Scientist: One helical glycine stands out at this site, a spot with no side chain among bulky neighbours. The target is the flagellar protein FliS from a Planctomycetaceae bacterium, and the binder is a nanobody, numbered sequentially along its chain.

Target: MKAHLKYQQNAIQSWMRIDMLLYIYDKTVQYTQTGIQLIESGRTQELPMARLQLQKAIVVITDGLDQDGGELPMNIRRLCLFILDLIRGESATDWKTALELLTELREGFQSIEQEARELECRGVIRGLDPVRG

Starting binder: QVQLVESGGGLVQAGGSLRLSCGASGTIFSILGTGWYRQASGKQRELVASINLLGITKYADSVKGRFTISRDNAKNTVYLQMNSLKPEDTAVYYCKALILNDDTARHYWGQGTQVTVSS

Predicted starting complex, target first:
Amino acid sequence: MKAHLKYQQNAIQSWMRIDMLLYIYDKTVQYTQTGIQLIESGRTQELPMARLQLQKAIVVITDGLDQDGGELPMNIRRLCLFILDLIRGESATDWKTALELLTELREGFQSIEQEARELECRGVIRGLDPVRG
Amino acid sequence: QVQLVESGGGLVQAGGSLRLSCGASGTIFSILGTGWYRQASGKQRELVASINLLGITKYADSVKGRFTISRDNAKNTVYLQMNSLKPEDTAVYYCKALILNDDTARHYWGQGTQVTVSS
């Protein structure tokens, strides 16, 4: 089994379900887009709430990373810390960089969901099992 | 100062093969996602193949089955194996990578390498 497939399985187990992880990434993209709109329209008085929502979502992502999971979780954590630094200010350029990075993370995990669904349809693996329950 | 450097381009007959390489110069922590793009004369740059930060690969329909992207994490190098080359594959090939340094995460482009496929 290739290392990236092994990590995909570990990431799912860490957060219990891939759909919950994708929901959180969707929220980070939405909050970042909101922040960009506020900055570009001059509504920066409203920016602190969008920033707080984005920061909370990013913290949830980092808290779900397995510190013993190897290089990939460590790199995602460092990427998230860089994003947190980018959104401290009111630079539309920095917020657009954050959006680009969060979008790339989301697309990466969307690829895992797509592959898992294809394997389930072919009978190669079981559907996602409610491990907690 | 980080630079992406492509190599392996050149002139080849139709039906031949080339292997492109893309490496980072300078001190980097990790390469998180990479793609190969190409731009034929007079056309827009298009994605040829990519490997995301999780190792999932994607290919343009026009190259599927003929090209293979791979990554060697120990060397921080990405490869594009190009088989069964056609004159339509003639283009400048660019590497794009998301590179993680100590304090930054940025996308970098290479300078490009010419691939010419003669009939």

Colleague: That is the target's G108. Every structure and effect we discuss is computed, with nothing measured.

Scientist: In the binder's CDR1, S30 hydrogen-bonds to target N75. Is the S30Q mutant going to bind worse?

Colleague: Yes, it is predicted to be worse. The model finds no reliable placement for it. Perhaps glutamine is too long for serine's hydrogen bond.

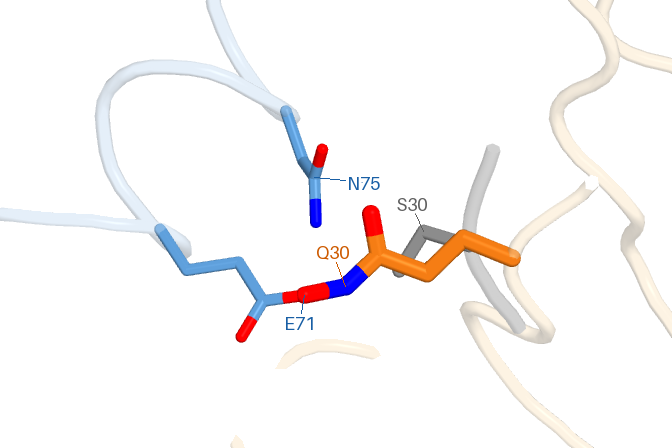
S30Q near target E71 and N75, with the old side chain gray, the new one orange and target residues blue. In every panel, a dashed line is a polar contact in that particular model; a bond that most other predictions lack is treated as absent in the text.

Scientist: Binder G33, also in CDR1, only grazes target E104. How does G33R alter recognition?

Colleague: Predicted recognition is essentially unchanged. Arginine forms salt bridges with target E104 and E107, but the binder shifts, trading some contacts at target N75 and R78 for others at L79. The gains and losses may cancel, and the baseline stays.

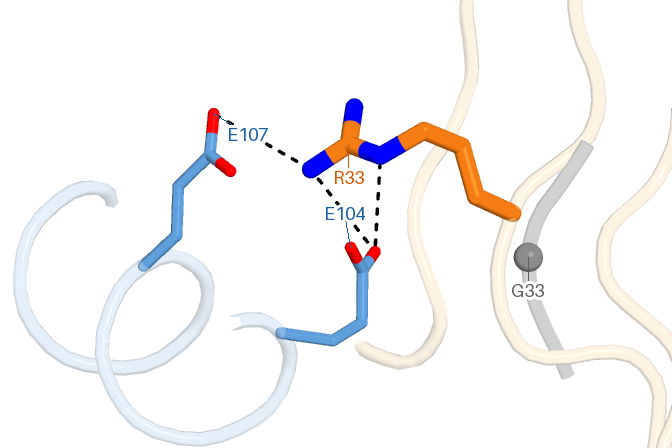
G33R with target E104 and E107.

Scientist: In CDR3, binder L100 rests against target N75 and R78. Can I order L100E without worrying about losing binding?

Colleague: No, predicted binding drops sharply, and no dependable pose emerges. Despite the arginine nearby, a charge seems a poor substitute for leucine's nonpolar surface.

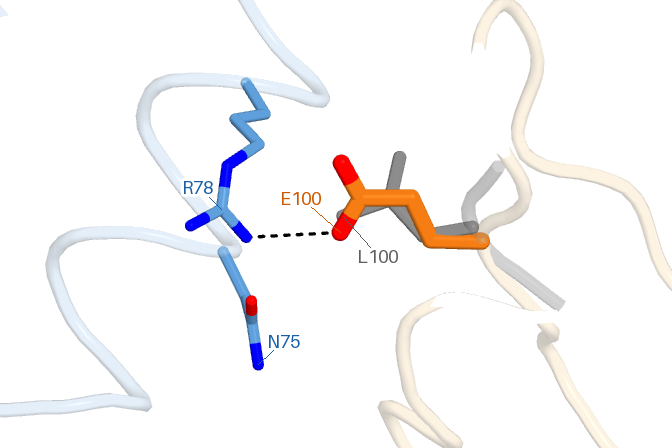
L100E with target N75 and R78.

Scientist: In CDR2, binder L54 touches target L72, G108, F109 and I112. Does L54F outperform the baseline?

Colleague: Yes, it outperforms in the prediction and becomes the baseline. Phenylalanine keeps those contacts and adds target Y7 and I76. The ring probably fills more of the hydrophobic hollow beside the glycine.

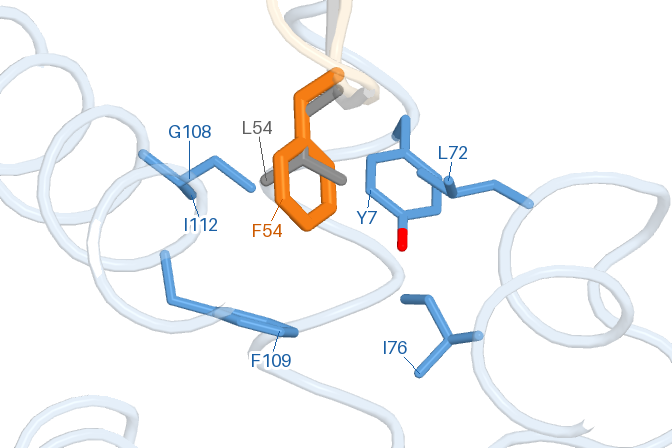
L54F with target Y7, L72, I76, G108, F109 and I112.

Scientist: Binder K96, at the base of CDR3, has no consistent target contact. Does K96R push affinity up or down, in your opinion?

Colleague: Neither direction, the model suggests. Arginine makes a salt bridge with target E100, and binder I56 reaches target E115. The charge pair may barely repay the cost of shedding water, so we keep lysine.

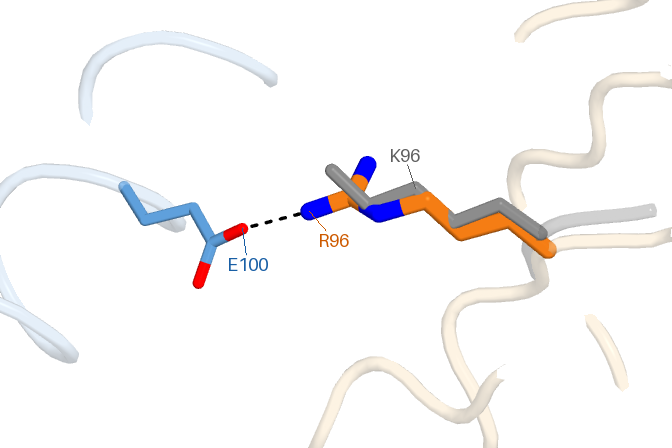
K96R with target E100.

Scientist: Binder I56 in CDR2 lies against target H4, S111 and I112. Should I expect I56V to leave binding intact, or change it?

Colleague: Expect a change for the better, so valine joins the baseline. It retains only the contact with target S111, and the shorter reach offers no clear explanation for the gain.

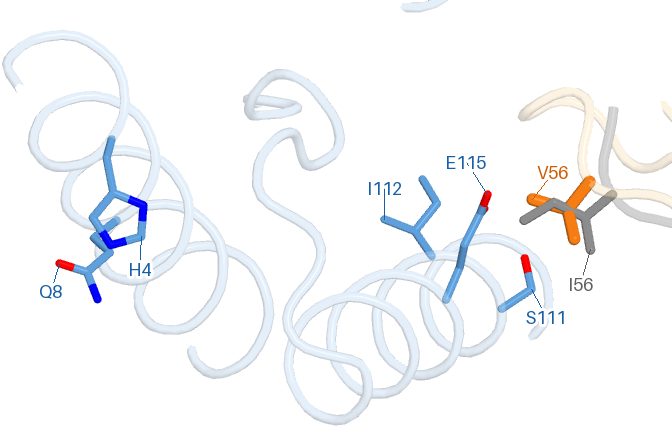
I56V with target H4, Q8, S111, I112 and E115.

Scientist: Binder L53, in the same loop, contacts target L72. Is the L53I mutant going to bind worse?

Colleague: No, it is predicted to bind better, and the swap carries forward. Isoleucine meets target E104 and L105 instead. Branching closer to the backbone may fit its nonpolar surface more snugly against that helix.

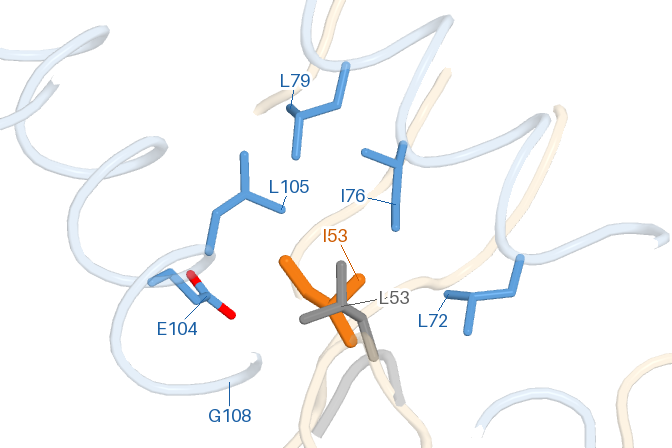
L53I with target L72, I76, L79, E104, L105 and G108.

Scientist: Back in CDR1, binder L32 touches target N75. What does L32Y do to recognition?

Colleague: Predicted recognition worsens greatly. Tyrosine keeps target N75 and adds L79, but binder S30 switches its hydrogen bond from target N75 to R78. Binder F29 also loses target M74, and binder I53 loses target E104. The ring probably crowds its neighbours out of position.

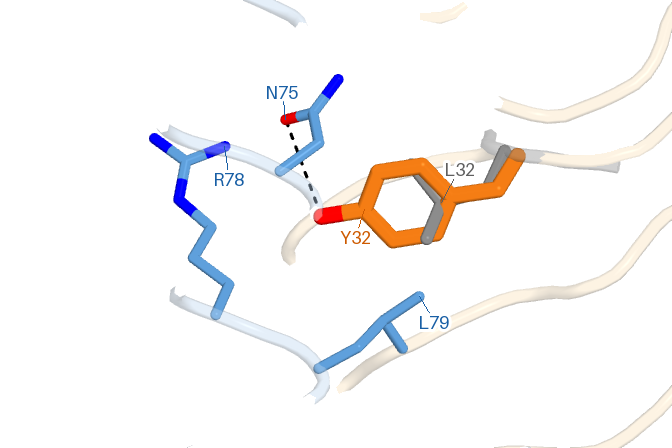
L32Y with target N75, R78 and L79.

Scientist: Binder H107 in CDR3 hydrogen-bonds to target E100 and E104. Can I safely order H107L?

Colleague: No, the prediction is weaker binding. Leucine touches both glutamates but cannot hydrogen-bond to them, which likely explains the drop. A new salt bridge from binder K96 to target E104 does not rescue it.

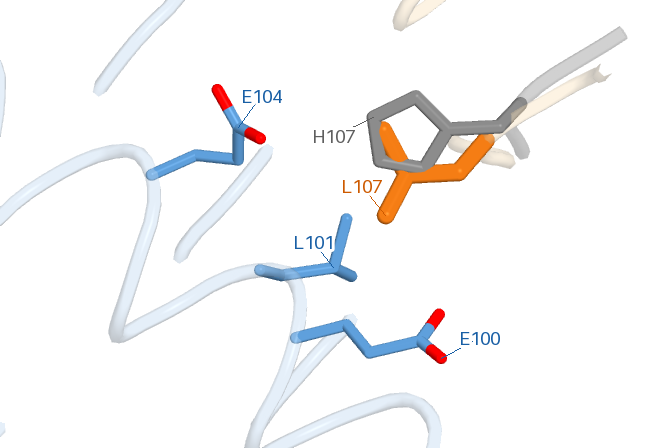
H107L with target E100, L101 and E104.

Scientist: Consider binder L100 again, against target N75 and R78. Does L100Y outperform the baseline?

Colleague: No, it underperforms badly in the model. Tyrosine contacts target L79 and F82 instead, while binder S30 and L32 both let go of target N75. Taken with the glutamate mutant, this suggests the position needs a nonpolar side chain of moderate size.

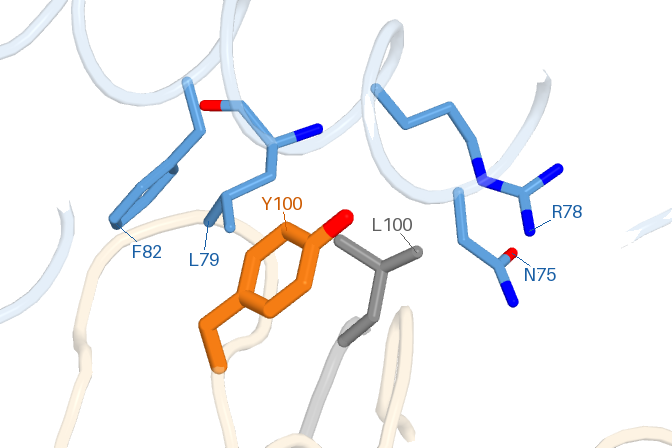
L100Y with target N75, R78, L79 and F82.

Scientist: Binder N52 in CDR2 hydrogen-bonds to target S111. Would you say N52Q moves affinity up or down?

Colleague: Neither, as far as the prediction shows. Glutamine preserves the bond and adds contact with target G108, though binder L100 trades target R78 for L79. Either amide seems to serve, and asparagine stays.

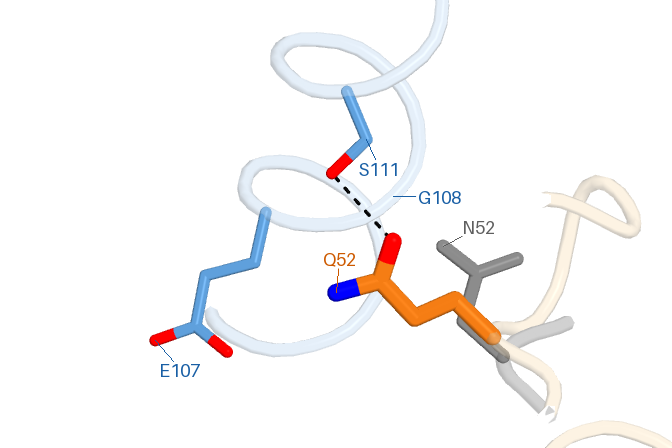
N52Q with target E107, G108 and S111.

Scientist: Binder T104 in CDR3 leans on target F82. Should T104V leave binding intact, or change it?

Colleague: Predicted binding stays intact, and so does the baseline. Similarly shaped valine still touches target F82, so the hydroxyl appears dispensable. Binder F29 and S30 lose contacts, with no evident net cost.

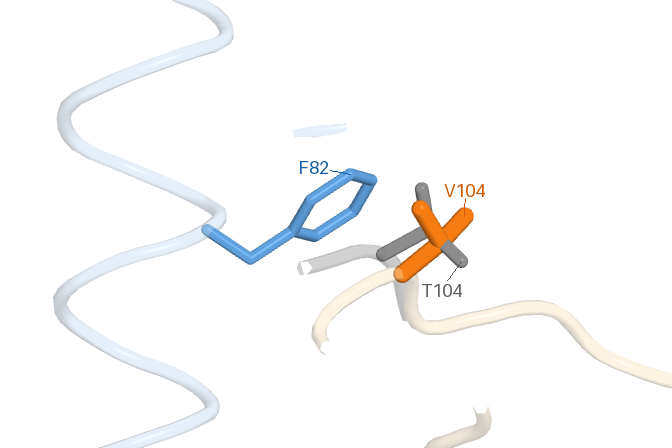
T104V with target F82.

Scientist: Binder F54 now sits among target L72, I76, G108, F109 and I112. Is the F54R mutant going to bind worse?

Colleague: Yes, far worse by prediction, with no trustworthy bound arrangement. Burying a charge among those hydrophobic residues is probably too costly.

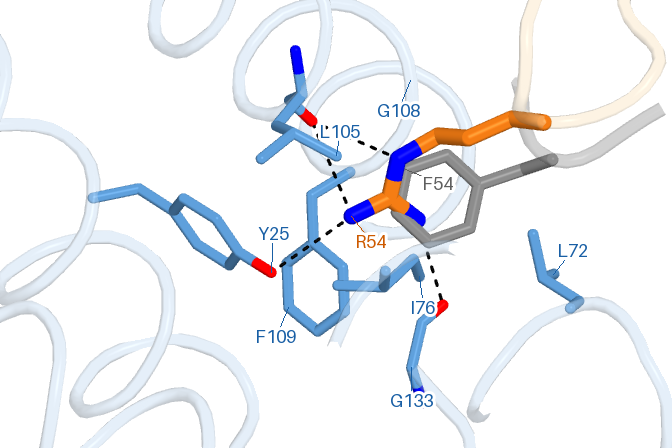
F54R with target Y25, L72, I76, L105, G108, F109 and G133.

Scientist: Binder L98 in CDR3 contacts target L101. How does L98F affect recognition?

Colleague: Recognition worsens in the model. Phenylalanine keeps target L101 and adds E104, but binder I53 loses its own contact with that glutamate, and the CDR1 contacts rearrange. The extra bulk may disturb the fit.

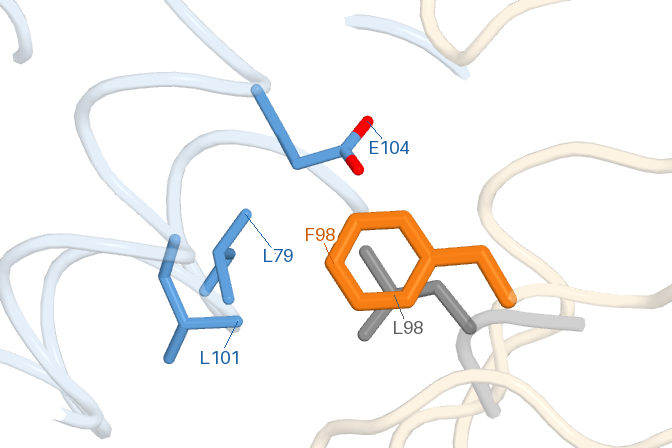
L98F with target L79, L101 and E104.

Scientist: Take binder F54 in its hydrophobic hollow again. Can I order F54N without risking binding?

Colleague: No, expect a steep fall. Asparagine still touches target G108, F109 and I112 but misses L72 and I76. Across leucine, phenylalanine, arginine and asparagine, the hollow appears to reward nonpolar bulk.

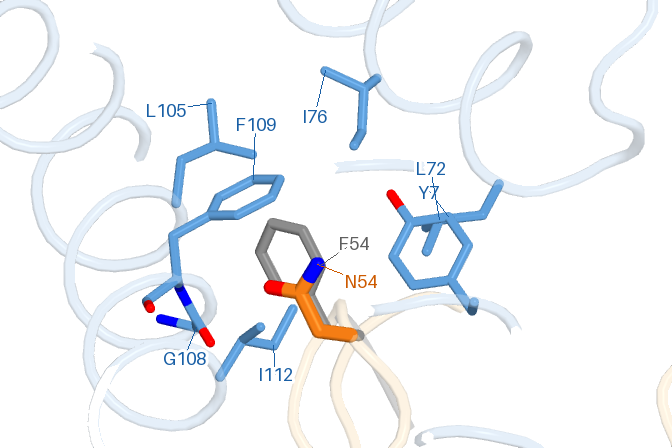
F54N with target Y7, L72, I76, L105, G108, F109 and I112.

Scientist: Which design comes out best overall?

Colleague: L53I+L54F+I56V, with every retained swap in CDR2. Its predicted binding is far better than the starting design's, though confidence in the modelled interface is only moderate.

Final binder: QVQLVESGGGLVQAGGSLRLSCGASGTIFSILGTGWYRQASGKQRELVASINIFGVTKYADSVKGRFTISRDNAKNTVYLQMNSLKPEDTAVYYCKALILNDDTARHYWGQGTQVTVSS

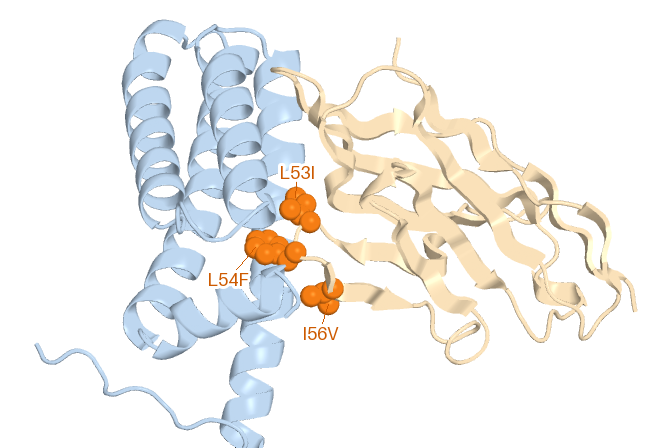
The final complex, with the target pale blue, the binder pale orange and side chains that differ from the start as orange spheres.

Scientist: So what does this target want from a binder?

Colleague: The predictions favor a large hydrophobic side chain, phenylalanine among those tried, at binder position 54, filling the hollow formed by target L72, I76, G108, F109 and I112. Beside it they prefer isoleucine at 53, against target E104 and L105, and the smaller valine at 56.

They also favor keeping the binder's leucines at 32, 98 and 100, which cover target N75, L101 and R78. Polar groups belong where they have partners: a short serine at binder 30 for target N75, histidine at binder 107 for target E100 and E104, and an amide at binder 52 for target S111. Threonine or valine at binder 104 suits target F82.

Added salt bridges to the target's glutamates bring no clear predicted gain. The models argue against aromatic rings at binder 32, 98 or 100, charged or polar replacements at 54 or 100, a longer side chain at 30, and giving up the hydrogen bonds at 107.